# Nanobody replacements against late endosomal/lysosomal adaptor and MAPK and MTOR activator 5

The target was late endosomal/lysosomal adaptor and MAPK and MTOR activator 5, from Parachela.

Target sequence: MEAQLEKNIREVMNQPQVTGAMCIDRKGLCLTAKGNADSSAAGFLSEISKFANQIVSSDGDSPVVALEYSKSQILLKGGESVCTVIYKEKQQK

Starting nanobody, numbered sequentially: QVQLQESGGGLVQAGGSLRLSCAASGSSGPIDDWGWYRQAPGKQREFVAISVGTLTYVAGSVKGRFTISRDNAKNTVYLQMNSLEPEDTAVYYCNVIYDIKHYWGQGTQVTVSA

Backbone model:
């Protein structure tokens, strides 16, 4: 786990409405988790991200998956070596 | 607090079928993200199937034999297991994500005899 990964997660945590963040390896193991990220879900979230990649045939470009709840969302993006997970509050308008 | 109740496990001969159910209670709205995992003795828990939104996906090792489905009116997910083999013997767990929290069931034993 590299200092760059920790720096990237820290930058994500500073963005508006982000309440948690997590990185997951190719085996479904949580590498780092911040805020309200639920590391017990790492395997499940990584499988959802892998499935999304199989459905969307995009050269080298993984889709962003959004799991939507009434006041919150979880965003997933698969990468070559890690799946990135972001927990956000939705704007209320 | 979501609570999950699995049922439908048991002992079955190789080549047989079982249908597992997992009923959720305690949610104030619909559950849209369901999964099945299994764990054989001495092995790591492994992915079996997910139902997310209108989409379903099963692990390659059970493709063509297992089907995941759900009944939103009953807040229940199912795993239909056909052509069972002794290597399918495991405790089967359902899990869900609801309102950003992850929940596991207590598991139901499936035993497939030769």
């Amino acid at each position: 786990m590299e200092a760059q990964l920790e720096k990237n997660i820290r930058e994500v945590m500073n963005q508006p409405q982000v309440t948690g963040a997590m990185c997951i390896d190719r085996k479904g193991l949580c590498l780092t988790a911040k805020g309200n990220a639920d590391s017990s879900a790492a395997g499940f979230l990584s499988e959802i991200s892998k499935f999304a990649n199989q459905i969307v045939s995009s050269d080298g470009d993984s889709p962003v998956v959004a799991l939507e709840y009434s006041k919150s969302q979880i965003l997933l993006k698969g990468g070559e070596s890690v799946c990135t997970v972001i927990y956000k509050e939705k704007q209320q308008k | 607090q979501v609570q999950l109740q699995e049922s439908g496990g048991g002992l079955v001969q190789a080549g047989g079928s079982l249908r597992l159910s997992c009923a959720a209670s305690g949610s104030s709205g619909p559950i849209d993200d369901w999964g099945w995992y299994r764990q054989a003795p001495g092995k790591q828990r492994e992915f079996v199937a997910i139902s997310v939104g209108t989409l379903t996906y099963v692990a390659g090792s059970v493709k063509g034999r297992f089907t995941i489905s759900r009944d939103n009116a009953k807040n229940t997910v199912y795993l239909q297991m056909n052509s069972l083999e002794p290597e399918d013997t495991a405790v089967y767990y359902c899990n869900v994500i609801y309102d950003i929290k992850h929940y596991w069931g207590q598991g139901t034993q499936v035993t497939v005899s030769a």

None of these binders was made or tested; all structures and binding effects are predictions.

## W34Y

W34Y was predicted to yield a much looser binder than the starting design, the first reference. Trp34 in CDR1 had only grazed the target's Phe44, and the tyrosine candidate found no reliable pose. So marginal a contact hardly explained the loss; the indole may have supported the nanobody's own fold.

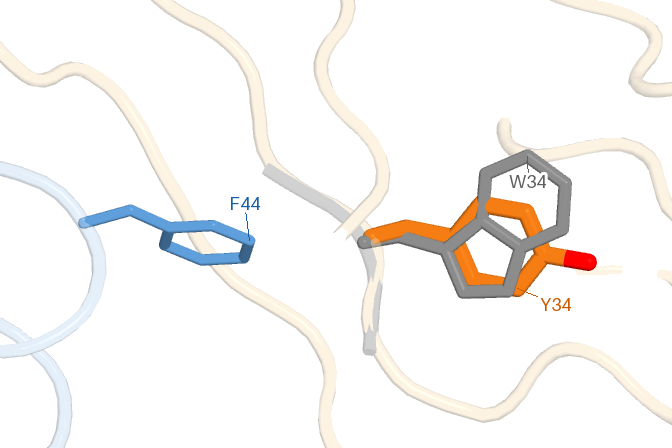
W34Y laid onto the reference pose near Phe44, with the old side chain gray, the new one orange and target residues blue. These views use one predicted model apiece and draw its polar contacts as dashes; the text follows the consensus of the predictions, so the two can differ.

## H102N

The binder bearing H102N was expected to stick far worse than the reference. His102 in CDR3 had hydrogen-bonded to the target's Asp38 and Ser40 and rested against Ala41. With asparagine, docking became uncertain, perhaps because the small amide offered too little packing surface.

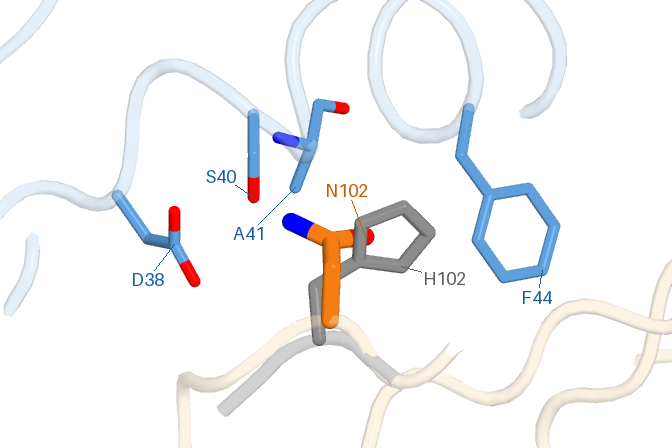
H102N overlaid on the reference pose beside target Asp38, Ser40 and Ala41.

## I50Y/L55I/Y98W

With I50Y/L55I/Y98W, modelled engagement was much weaker. In CDR2, Ile50 had lain against the target's helical Phe44, Ile48 and Phe51, and Leu55 against Phe51; Tyr98 in CDR3 had skimmed target Tyr69. No convincing complex emerged. A ring at 50 may have crowded the helix, though no replacement was isolated.

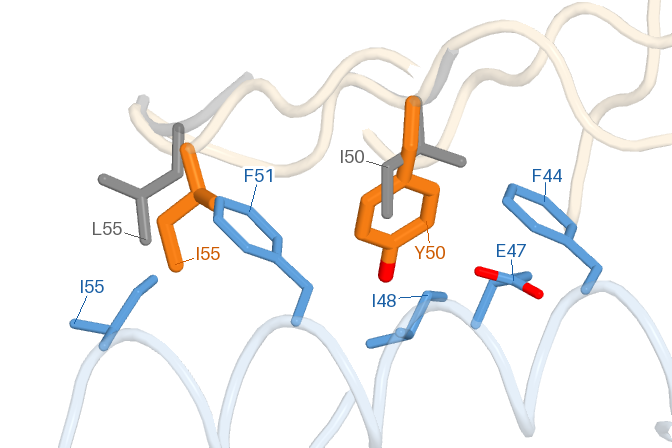
I50Y and L55I on the reference pose, facing target Phe44, Ile48 and Phe51.

## D99F/I100N

D99F/I100N gave a far looser predicted binder. In CDR3, Asp99 had brushed the target's Tyr69, while Ile100 had nestled among Tyr69, Ile74 and Tyr87. The candidate could not be placed reliably. An amide would suit that hydrophobic patch poorly, but the phenylalanine could equally have been responsible.

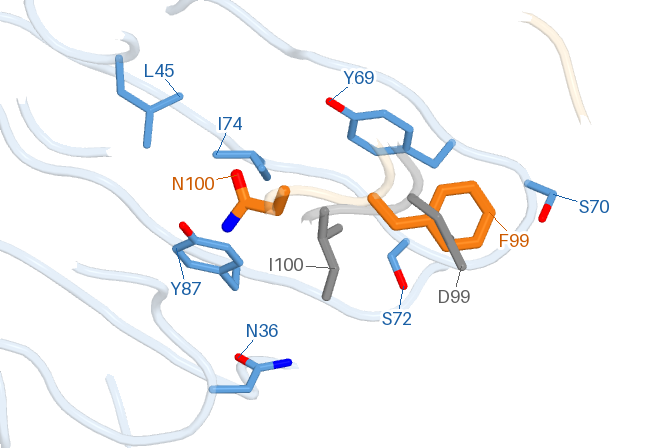
D99F and I100N superposed on the reference pose near target Tyr69, Ile74 and Tyr87.

## G35P

The G35P binder was computed to stick much worse, with no dependable pose. Gly35 in CDR1 had sat at the edge of contact with the target's Phe44. Proline adds bulk and restricts the backbone, and either might have been intolerable there.

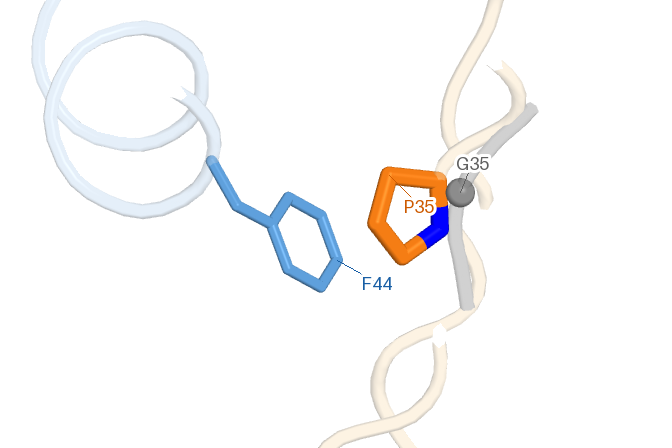
G35P laid onto the reference pose beside target Phe44.

## D33N/I50L/L55M

The binder bearing D33N/I50L/L55M was predicted to engage far more tightly, and became the reference. In CDR1, Asp33 had hydrogen-bonded to the target's Tyr69; Asn33 instead leaned on Phe44. Leu50 kept target Ile48 and Phe51 but exchanged Phe44 for Glu47, and Met55 reached beyond Phe51 to Ile55.

CDR3 gained too: Ile97 met target Ala41 and made a backbone hydrogen bond to Tyr69, while His102 bonded to the Ala41 backbone. Flexible aliphatic side chains plausibly fitted the helix better, though the credit belonged to the set.

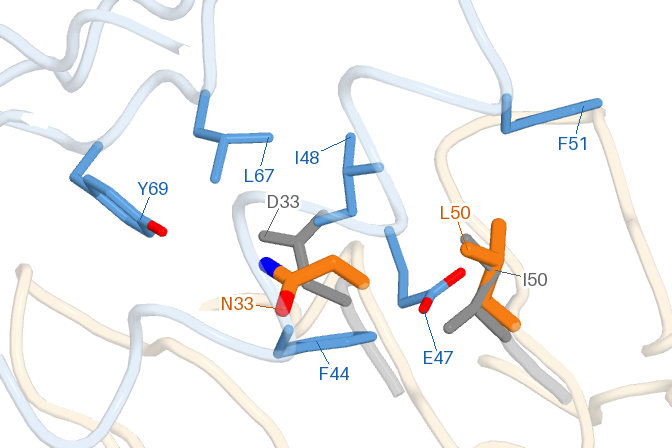
D33N and I50L with target Phe44, Glu47, Ile48, Phe51 and Tyr69.

## Y57A

Y57A yielded a tighter binder in the prediction and was carried forward. Tyr57 in CDR2 had covered the target's Phe51 and Gln54; alanine retained only Phe51. However, the binder's framework Phe47 now reached Phe51, and Met55 added target Ile48 and Ala52, although Ile100 left Tyr69. Removing the ring apparently let its neighbors settle against the helix.

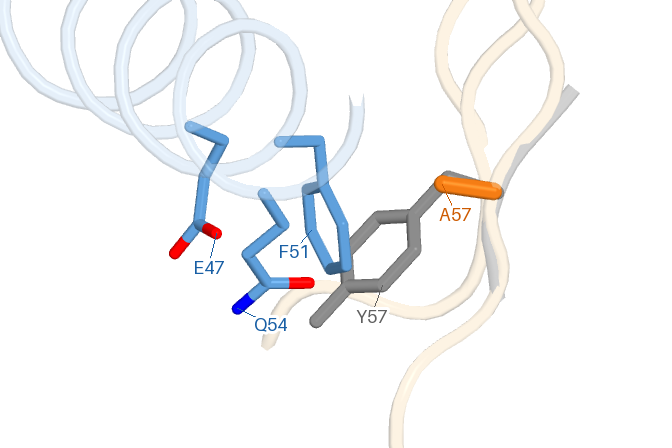
Y57A beside target Glu47, Phe51 and Gln54.

## Y98P/H102L

The Y98P/H102L binder was expected to stick better, and became the reference. Tyr98 had packed against the target's Tyr69, which proline scarcely reached. Leu102 gave up histidine's hydrogen bonds to target Ser40 but kept the backbone bond to Asp38 and the packing on Ala41. The binder's Asn33 regained target Phe44, while Ile97 lost Ala41.

The Ser40 bonds were evidently dispensable. Proline may have stiffened CDR3, or leucine suited the nonpolar Ala41; their effects were not separated.

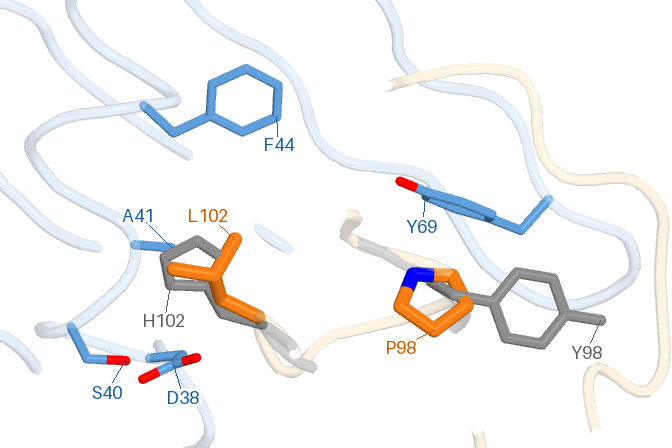
Y98P and H102L with target Asp38, Ser40, Ala41 and Tyr69.

## N33R/W34F/A57V

With N33R/W34F/A57V, computed engagement fell sharply and the pose became uncertain. Asn33 had packed on the target's Phe44 and hydrogen-bonded to Tyr69, Trp34 had grazed Phe44, and Ala57 had touched Phe51. Shrinking Trp34 might have sufficed, as with W34Y, but the long arginine or branched valine could also have interfered.

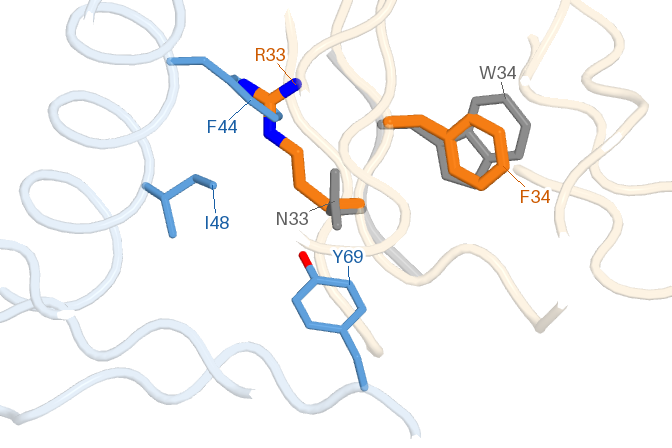
N33R and W34F overlaid on the reference pose near target Phe44, Ile48 and Tyr69.

## L102Y

L102Y gave a looser predicted binder. Tyrosine preserved leucine's backbone bond to the target's Asp38 and contact with Ala41, and spread onto Ser40 and Phe44. Meanwhile, the binder's Asn33 and Asn95 both lost Phe44. The larger ring seemed to gain its contacts at their expense.

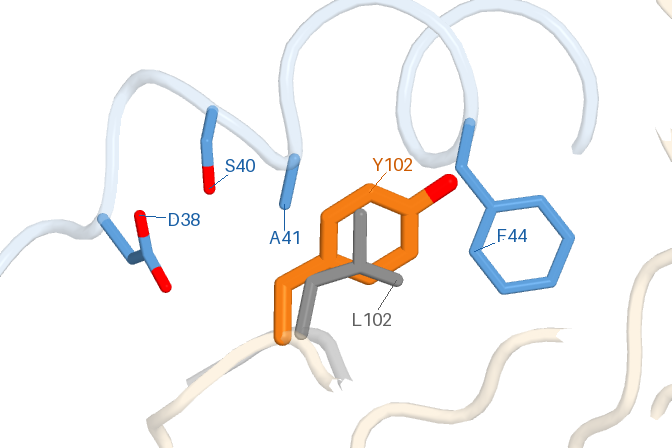
L102Y against target Asp38, Ser40, Ala41 and Phe44.

## P98R/K101Y/L102F

The P98R/K101Y/L102F binder was modelled as sticking far worse, without a credible pose. Pro98 had been marginal to the target's Tyr69, Lys101 had lain against Asp38, and Leu102 had held Asp38 and Ala41. Losing a positive charge beside Asp38, freeing the loop or adding another large ring at 102 could each have contributed.

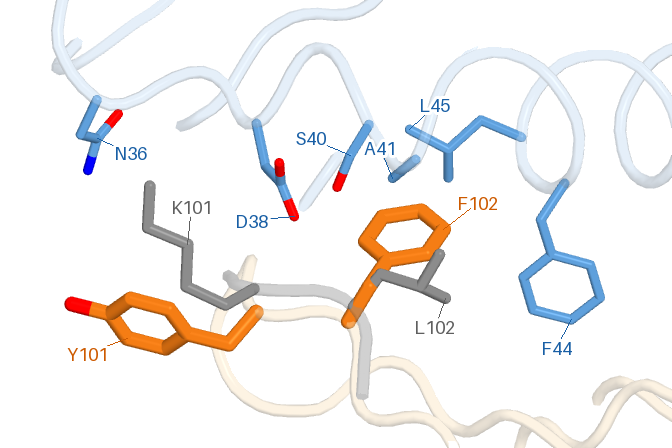
K101Y and L102F on the reference pose near target Asp38, Ala41 and Phe44.

## V52Y/D99N

The binder bearing V52Y/D99N was predicted to engage much less tightly. Val52 in CDR2 had rested on the target's Ile48, and Asp99 by now hydrogen-bonded to Ser72 on a target strand. No reliable complex formed. Tyrosine may have overfilled the valine's space, or the loss of charge at 99 may have mattered.

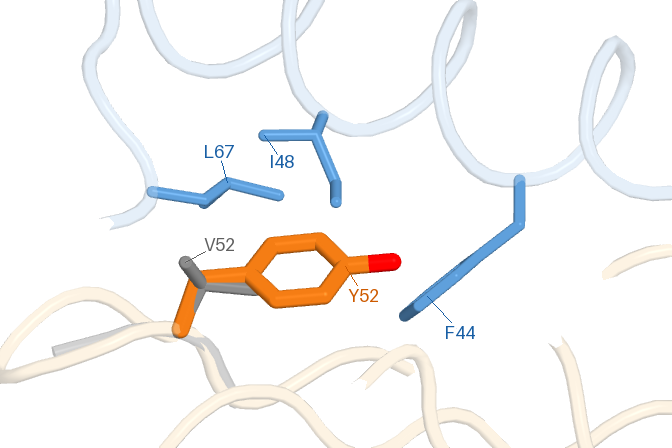
V52Y superposed on the reference pose beside target Phe44, Ile48 and Leu67.

## D99L

D99L was computed to yield a far looser binder, with no settled pose. Leucine could not reproduce the aspartate's hydrogen bond to the target's Ser72. As the sole replacement, it suggested that this position needed its polar group despite the hydrophobic residues nearby.

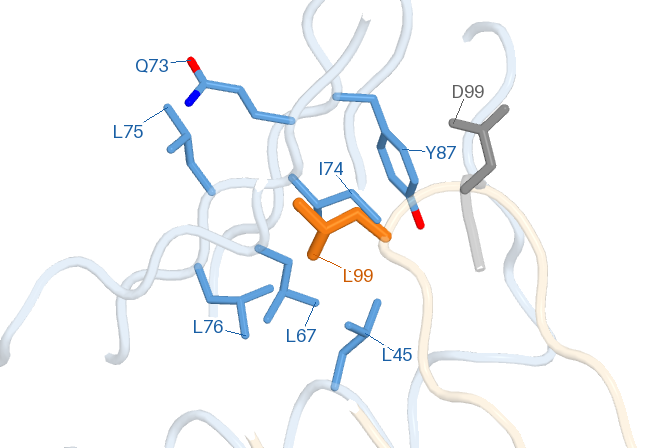
D99L laid onto the reference pose near target Leu67, Ile74 and Tyr87.

## L50F/M55F/I97P

The L50F/M55F/I97P binder was expected to stick much worse, and its placement was unreliable. Leu50 and Met55 had together covered the target helix from Glu47 to Ile55. Ile97 had packed on target Phe44 and Leu45, with a backbone bond to Tyr69. Rigid rings may have crowded the helix, and proline, lacking an amide hydrogen, may have disturbed that bond.

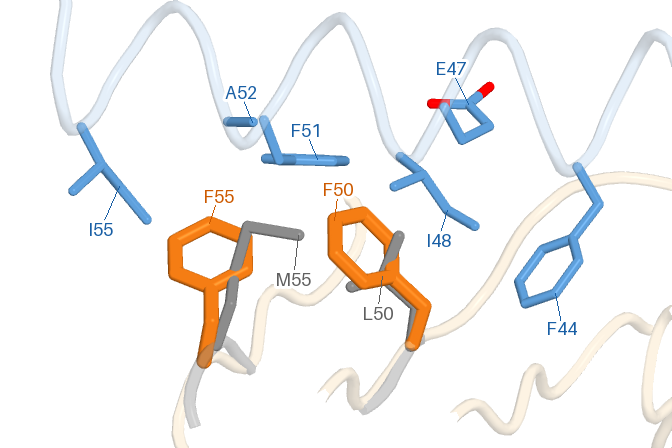
L50F and M55F on the reference pose along target Glu47, Ile48, Phe51 and Ile55.

## G35D

With G35D, predicted engagement was far weaker and no clear pose remained. Glycine had only just touched the target's Phe44, and aspartate would bring both bulk and charge toward that ring. Together with G35P, this suggested little room for a side chain.

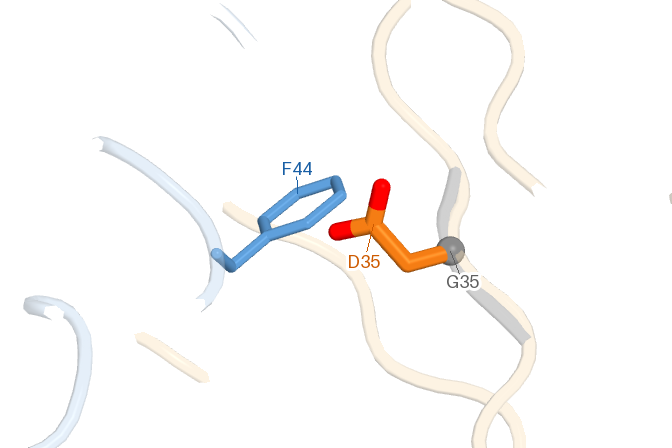
G35D overlaid on the reference pose beside target Phe44.

## G35T/P98L/I100L

G35T/P98L/I100L yielded a much looser binder in the model, with docking unresolved. Gly35 and Pro98 had skimmed the target's Phe44 and Tyr69, respectively, while Ile100 had packed against Asn36 and Tyr87. Filling position 35 was a plausible cause, given the earlier candidates, so the leucines could not be judged separately.

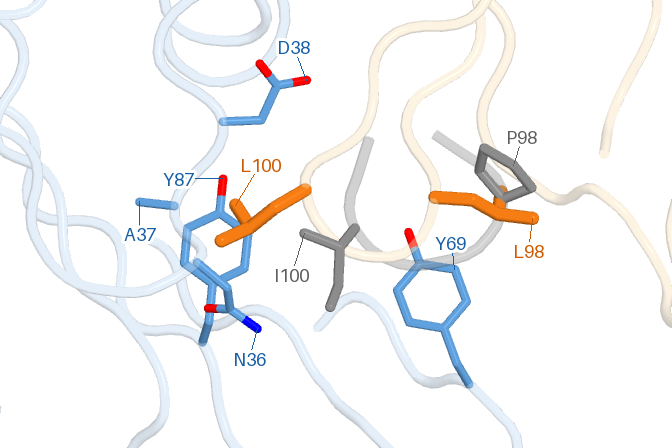
P98L and I100L superposed on the reference pose near target Asn36, Tyr69 and Tyr87.

## D99T

The D99T binder was predicted to stick far worse and lacked a trustworthy pose. Threonine can hydrogen-bond, yet it did not stand in for the aspartate facing the target's Ser72. Polarity alone seemed insufficient; the carboxylate's charge or geometry probably mattered.

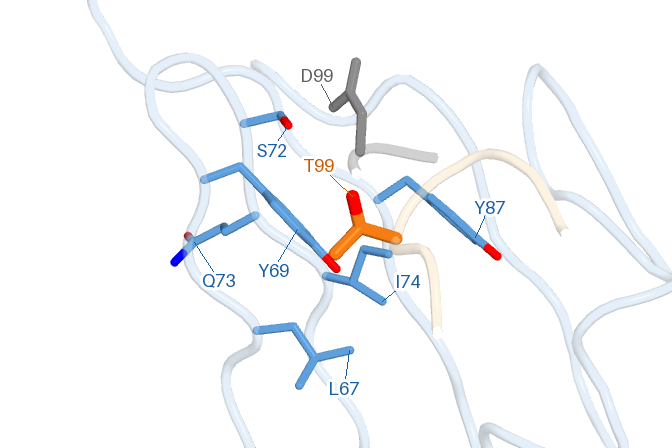
D99T on the reference pose near target Tyr69, Ser72 and Ile74.

## The final design and the target's preferences

The best design carried D33N/I50L/L55M/Y57A/Y98P/H102L. It had a confidently modelled interface and was predicted to bind far better than the start.

Final sequence: QVQLQESGGGLVQAGGSLRLSCAASGSSGPIDNWGWYRQAPGKQREFVALSVGTMTAVAGSVKGRFTISRDNAKNTVYLQMNSLEPEDTAVYYCNVIPDIKLYWGQGTQVTVSA

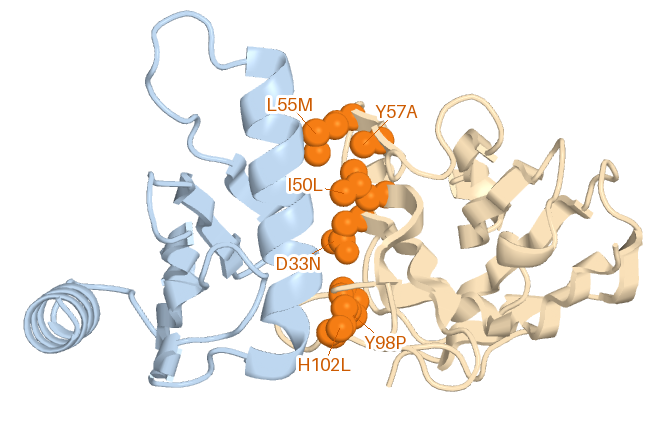
The final complex, with the target pale blue, the binder pale orange and side chains differing from the start as orange spheres.

Along the target's largely hydrophobic helical face, from Phe44 to Ile55, the predictions favored aliphatic side chains at binder Leu50, Val52 and Met55, with a small Ala57 leaving room for Phe47. Target Phe44 gathered the binder's Asn33, Asn95 and Ile97, and its backbone hydrogen-bonded to Tyr37. The binder's Phe47, Asn95 and Tyr37 were never varied.

In CDR3, the predictions favored Asp99 for target Ser72. They also favored leucine at 102 against Ala41, introduced alongside Pro98, with its backbone bonded to Asp38. Hydrophobic Ile100 against target Asn36 and Tyr87, and Lys101 beside Asp38, completed the contact, though neither was tested alone.

The predictions argued against replacing the binder's Trp34, Gly35 or Asp99, and against asparagine or tyrosine at 102. New aromatic rings at 50, 52 and 55 also fared poorly, although always alongside other replacements.